Designing an antibody against an IS3 family transposase

The surface this antibody covers is mostly helical, with aromatic side chains set among charged ones. It belongs to an IS3 family transposase from Saprospira grandis, possibly a single domain of it.

Target: MSVSRSKYYYQAVGESAENLKLMRKIDEFHLSHPEWGYPRMTEYLRASGLTCNKKRVARLMKKMNIRSVFT

Starting antibody Fv: VH: QVQLQQSGPDVVRPGVSVKISCKGSGYSSIFVIVHWVKQSHAKSLEWIGVIDAADLSIKYNQKFKGKAAITVDKSSSTAYLELARLTSEDSAIYYCASLDVSRGRYYWGQGTSVTVSS VL: DIVLTQSPATLSVTPGDSVSLSCRASQTIDDALHWYQQKSHESPRLLIKYASTLASGIPSRFSGSGSGTDFTLSINSVETEDFGMYFCQQLYSTPFTFGAGTKLELK

All structures and effects on binding here come from prediction, not from experiment. Numbering is sequential along each chain. Antibody residues are marked VH or VL, and unmarked residues are the target's. Each mutant is built on, and compared with, the running best, initially the starting design.

1. What happens on mutating VH valine 101 to lysine, VL lysine 49 to arginine and VL phenylalanine 96 to isoleucine? Result: The mutant ranks lower. VH Val101, in CDR-H3, packs against Phe29, Trp36 and Tyr44, while the two VL residues only graze the target. A charge may suit that aromatic patch poorly, but no reliable pose emerges to show it.

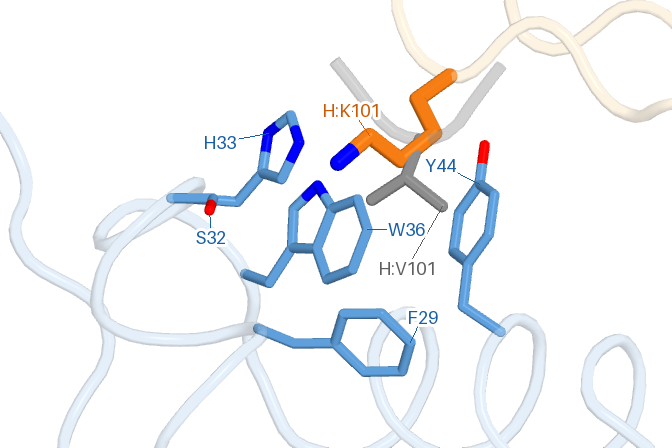
VH valine 101 to lysine near Phe29, Trp36 and Tyr44, with the old side chain gray, the new one orange and target residues blue. Dashes in these pictures mark polar contacts in a single prediction; the text goes by what most predictions agree on, which may be fewer bonds.

2. How about VH valine 101 to threonine with VL lysine 49 to tyrosine? Result: The pair is predicted to destabilize the complex. VH Thr101 keeps Trp36 and Tyr44 but loses Phe29, and its backbone hydrogen bond moves from His33 to Tyr44. Framework VL Tyr49 makes no lasting contact. Trading a methyl for a hydroxyl plausibly weakens the aromatic packing.

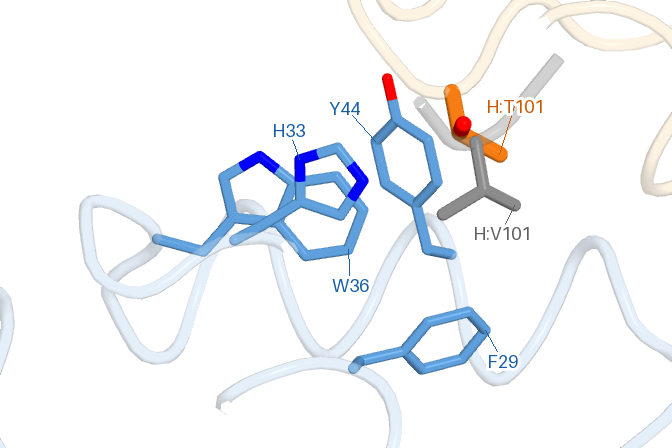
VH valine 101 to threonine, with Phe29, His33, Trp36 and Tyr44.

3. What follows from VH isoleucine 33 to arginine, VH aspartate 52 to valine and VL tyrosine 92 to aspartate? Result: This ranks far lower, with no dependable pose. Originally VH Ile33 rests on Ala47 and Ser48, VH Asp52 forms a salt bridge with Lys25, and VL Tyr92 lies against Arg46. Disturbing all three is probably too much.

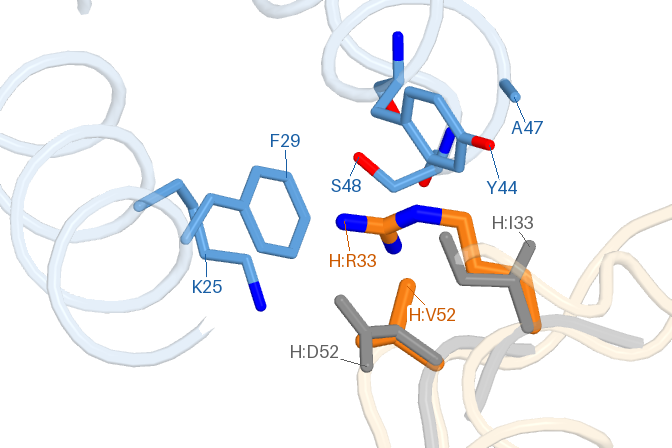
VH isoleucine 33 to arginine and aspartate 52 to valine, overlaid on the earlier pose, with Lys25, Ala47 and Ser48.

4. Where do VH alanine 54 to serine and VH glycine 104 to alanine lead? Result: The mutant ranks higher and becomes the running best. In CDR-H2, VH Ser54 turns a glancing contact with Lys25 into a hydrogen bond. In CDR-H3, VH Ala104 packs on Tyr44, replacing glycine's backbone hydrogen bond. Either small addition could explain the gain. Elsewhere, VL Leu91 meets Ala47, and VL Asp31 comes near the like-charged Glu43.

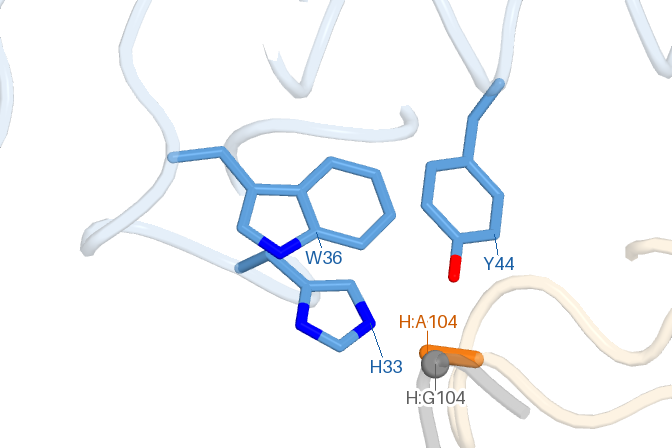
VH glycine 104 to alanine, with His33, Trp36 and Tyr44.

5. What do VH phenylalanine 31 to threonine and VH leucine 99 to glutamate do? Result: They are predicted to destabilize the complex greatly. VH Phe31, in CDR-H1, packs on Glu28 and Phe29, whereas threonine only brushes Phe29. VH Glu99, in CDR-H3, retains leucine's contact with Tyr44 but loses Ala47. Reduced nonpolar packing and a partly buried charge are likely costs.

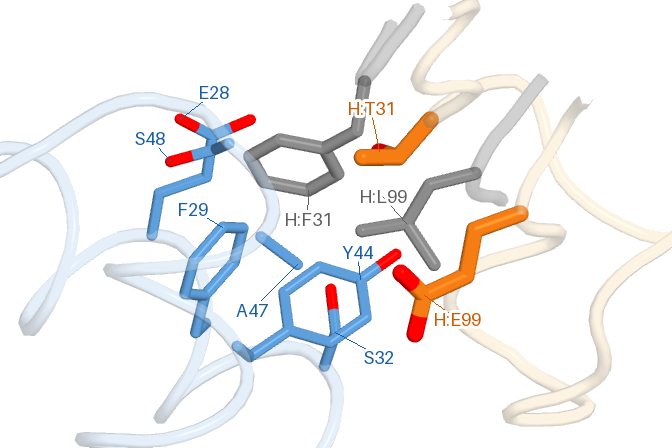
VH leucine 99 to glutamate and phenylalanine 31 to threonine, with Glu28, Phe29, Tyr44 and Ala47.

6. Suppose we mutate VH valine 50 to leucine, VH leucine 99 to isoleucine and VH alanine 104 to phenylalanine? Result: The design ranks lower. VH Leu50 packs on Ser48, but VH Ile99 loses steady contact, and VH Phe104 leaves Tyr44 for Trp36, Arg40 and Glu43. The pose shifts, perhaps to fit the ring, and VH Val101 loses Phe29 and His33.

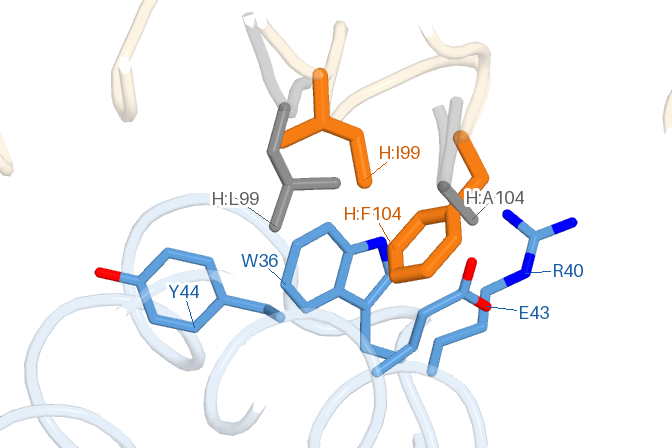
VH alanine 104 to phenylalanine and leucine 99 to isoleucine, the old binder overlaid on the new pose, with Trp36, Arg40, Glu43 and Tyr44.

7. What of VH aspartate 55 to glycine, VH arginine 103 to phenylalanine and VL phenylalanine 96 to leucine? Result: The ranking is much lower, and no pose is convincing. Glycine cannot make the salt bridge that VH Asp55 forms with Lys21. That is a plausible cause, since the other two residues touch the target only lightly.

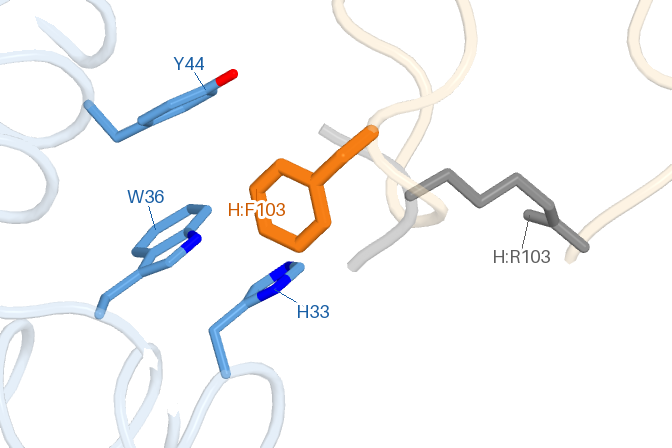
VH arginine 103 to phenylalanine, overlaid on the earlier pose, with His33, Trp36 and Tyr44.

8. How does the design respond to VH leucine 56 to aspartate, VH valine 101 to proline and VH alanine 104 to serine? Result: It ranks far lower. VH position 56 stays out of contact. In a shifted pose, VH Pro101 loses Phe29 and His33, and VH Ser104 abandons Tyr44 to hydrogen-bond with Glu43. Proline's rigid backbone, lacking an amide hydrogen, may reshape CDR-H3.

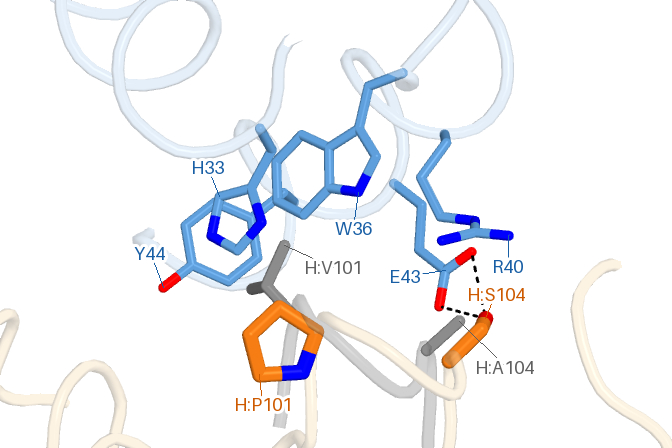
VH valine 101 to proline and alanine 104 to serine, the old binder overlaid on the new pose, with His33, Trp36, Glu43 and Tyr44.

9. And VH histidine 35 to tryptophan with VH aspartate 55 to glutamine? Result: Strong destabilization of the complex is predicted. VH Trp35 preserves histidine's hydrogen bond to the Ala47 backbone, but neutral VH Gln55 gives up Lys21 for Lys25, Glu28 and Phe29. The antibody moves and VH Leu99 leaves Tyr44. Added bulk or lost charge could be responsible.

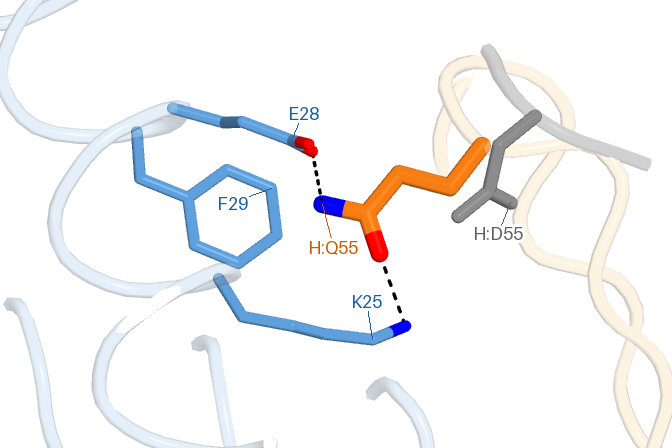
VH aspartate 55 to glutamine, the old binder overlaid on the new pose, with Lys25, Glu28 and Phe29.

10. What comes of VH phenylalanine 31 to isoleucine and VL tyrosine 92 to phenylalanine? Result: The ranking is about level, and the running best stays. VH Ile31 still covers Glu28 and Phe29. VL Phe92, in CDR-L3, still packs on Arg46 and adds a backbone hydrogen bond. Nonpolar bulk seems sufficient at both positions.

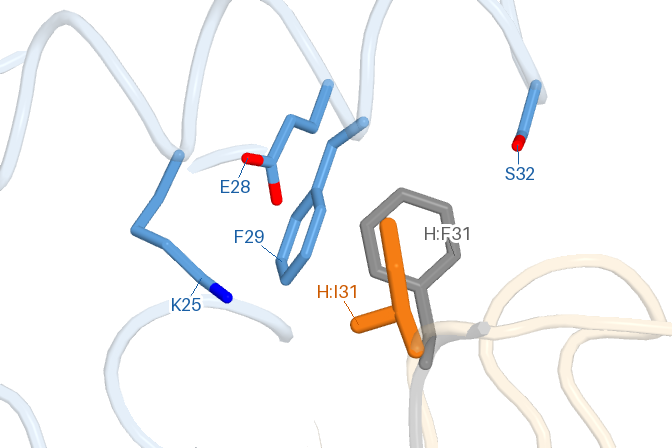
VH phenylalanine 31 to isoleucine, with Glu28, Phe29 and Ser32.

11. What if we mutate VH leucine 99 to glutamine and VL tyrosine 50 to histidine? Result: The mutant ranks much lower. VH Gln99 loses Tyr44 and only skims Glu43 and Ala47. VL His50, in CDR-L2, still packs on and hydrogen-bonds to Glu43. The pose shifts, which may reflect the loss of leucine's nonpolar support.

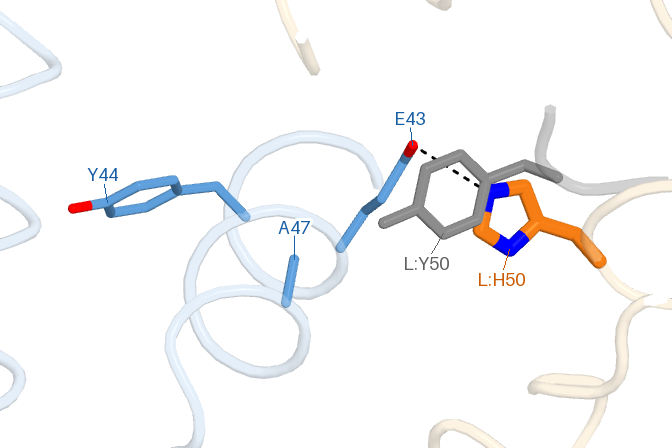
VL tyrosine 50 to histidine, with Glu43, Tyr44 and Ala47.

12. How do VH phenylalanine 31 to tyrosine, VH valine 50 to alanine and VH serine 54 to asparagine fare? Result: Together they rank far lower. The original residues meet Glu28 and Phe29, Ser48 and Gly49, and Lys25, respectively. The mutant has no trustworthy pose, so contacts cannot explain why such modest changes cost so much.

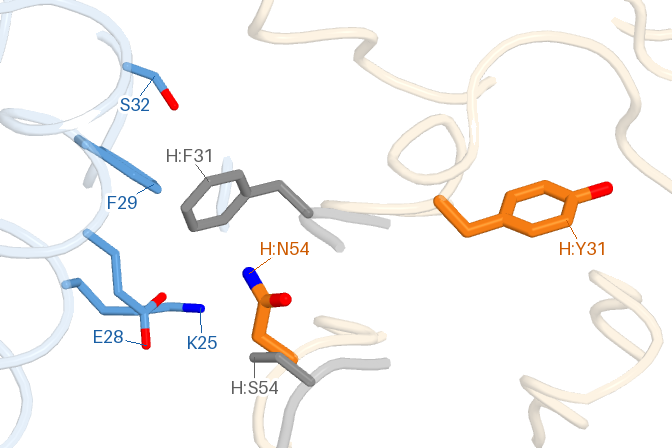
VH phenylalanine 31 to tyrosine and serine 54 to asparagine, overlaid on the earlier pose, with Lys25, Glu28 and Phe29.

13. What is the effect of VH leucine 99 to phenylalanine with VH alanine 104 to serine? Result: The complex is predicted to be destabilized. Both positions leave Tyr44: VH Phe99 packs on Glu43 and Ala47, and VH Ser104 hydrogen-bonds to Glu43. The pose shifts and CDR-H3 loses its backbone bonds to His33, suggesting that shape matters here alongside hydrophobicity.

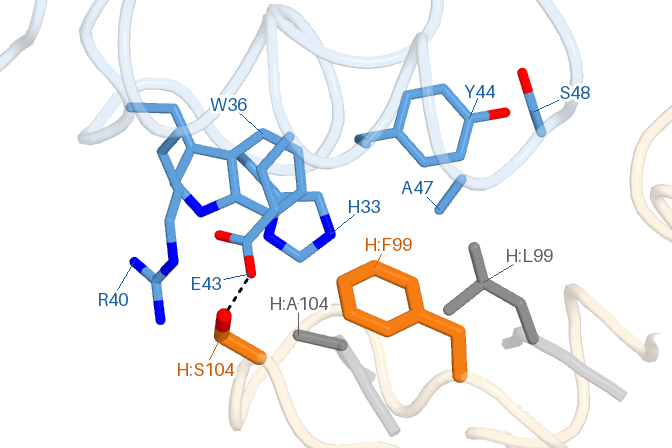
VH leucine 99 to phenylalanine and alanine 104 to serine, with Glu43, Tyr44 and Ala47.

14. What about VH leucine 99 to alanine, VL tyrosine 92 to asparagine and VL phenylalanine 96 to proline? Result: This combination ranks far lower. VH Ala99 keeps Tyr44 but loses Ala47, VL Asn92 swaps packing on Arg46 for a hydrogen bond, and VL Pro96 loses its predecessor's light contacts. Three smaller side chains probably leave the interface underfilled.

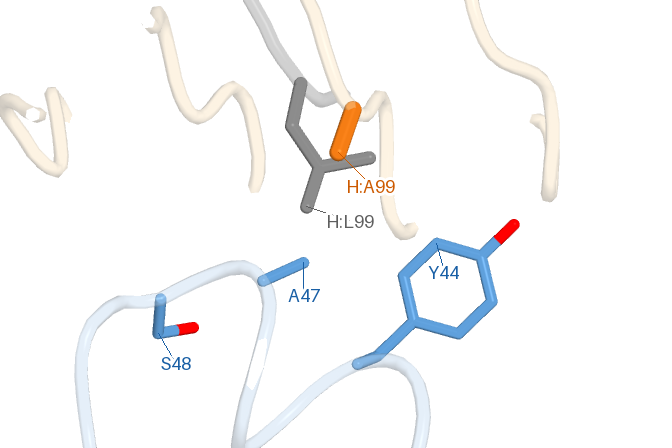
VH leucine 99 to alanine, with Tyr44, Ala47 and Ser48.

15. What happens with VH valine 101 to tryptophan and VH tyrosine 106 to leucine? Result: The prediction is a large destabilization of the complex. VH Trp101 keeps Phe29 and His33 but trades Trp36 for Tyr44. VH Leu106 loses tyrosine's faint contacts with Tyr44 and Ala47. Crowding is possible, though these changes hardly explain so large a drop.

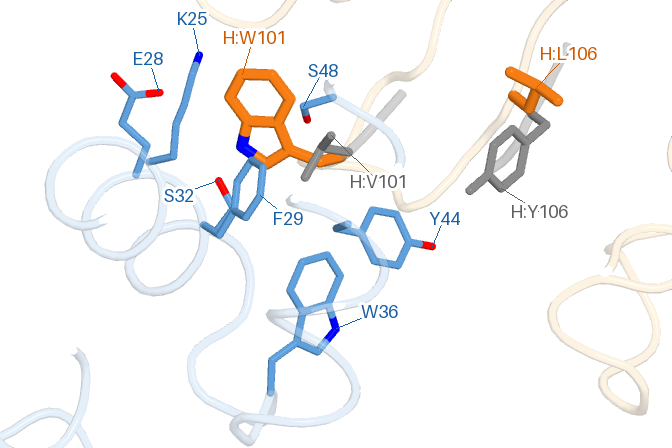
VH valine 101 to tryptophan and tyrosine 106 to leucine, with Phe29, Trp36 and Tyr44.

16. What follows from VH valine 34 to isoleucine, VH alanine 53 to proline and VL aspartate 31 to histidine? Result: The trio is predicted to stabilize the complex and becomes the running best. VL His31, in CDR-L1, only brushes Glu43, probably relieving aspartate's repulsion. Neither VH position contacts the target steadily, but they may adjust their loops, as VH Ile30 now packs on Glu28 and VH Phe31 on Ser32.

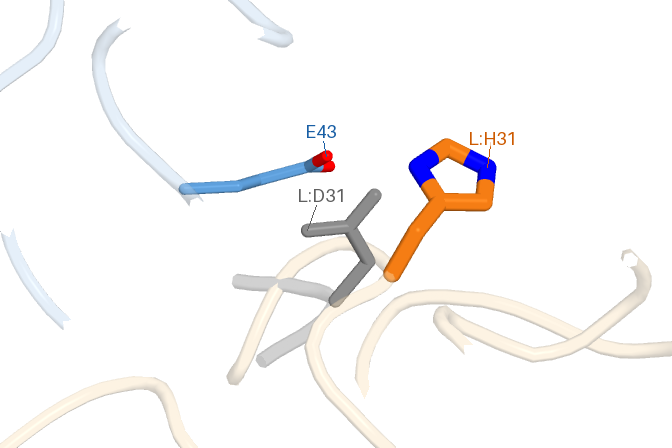
VL aspartate 31 to histidine, with Glu43.

Mutant 16, which also carries the mutations of mutant 4, is the best overall. It ranks far higher than the starting design, and its predicted interface is moderately confident.

Final design: VH: QVQLQQSGPDVVRPGVSVKISCKGSGYSSIFVIIHWVKQSHAKSLEWIGVIDPSDLSIKYNQKFKGKAAITVDKSSSTAYLELARLTSEDSAIYYCASLDVSRARYYWGQGTSVTVSS VL: DIVLTQSPATLSVTPGDSVSLSCRASQTIDHALHWYQQKSHESPRLLIKYASTLASGIPSRFSGSGSGTDFTLSINSVETEDFGMYFCQQLYSTPFTFGAGTKLELK

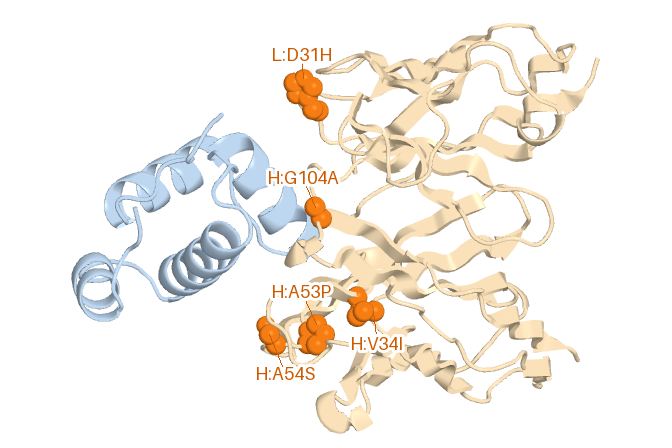
The final complex, with the target pale blue, the antibody pale orange and side chains that differ from the start as orange spheres.

What does this target want? Because mutations always came in groups, individual preferences are inferences. The predictions favor closely fitting nonpolar side chains in CDR-H3: VH Leu99 on Tyr44 and Ala47, VH Val101 on Phe29 and Trp36, and VH Ala104 on Tyr44, with the loop's backbone bonded to His33. Nonpolar bulk also suits VH position 31, against Glu28 and Phe29, and an aromatic ring suits VL position 92, against Arg46.

Around this core, they favor VH Asp52 and VH Ser54 facing Lys25, VH Asp55 facing Lys21, and hydrogen bonds from VH His35 and VL Tyr50 to the target's backbone. They argue against an acid at VL position 31 beside Glu43, against removing the CDR-H2 aspartates, and against polar or bulky replacements at VH positions 99, 101 and 104.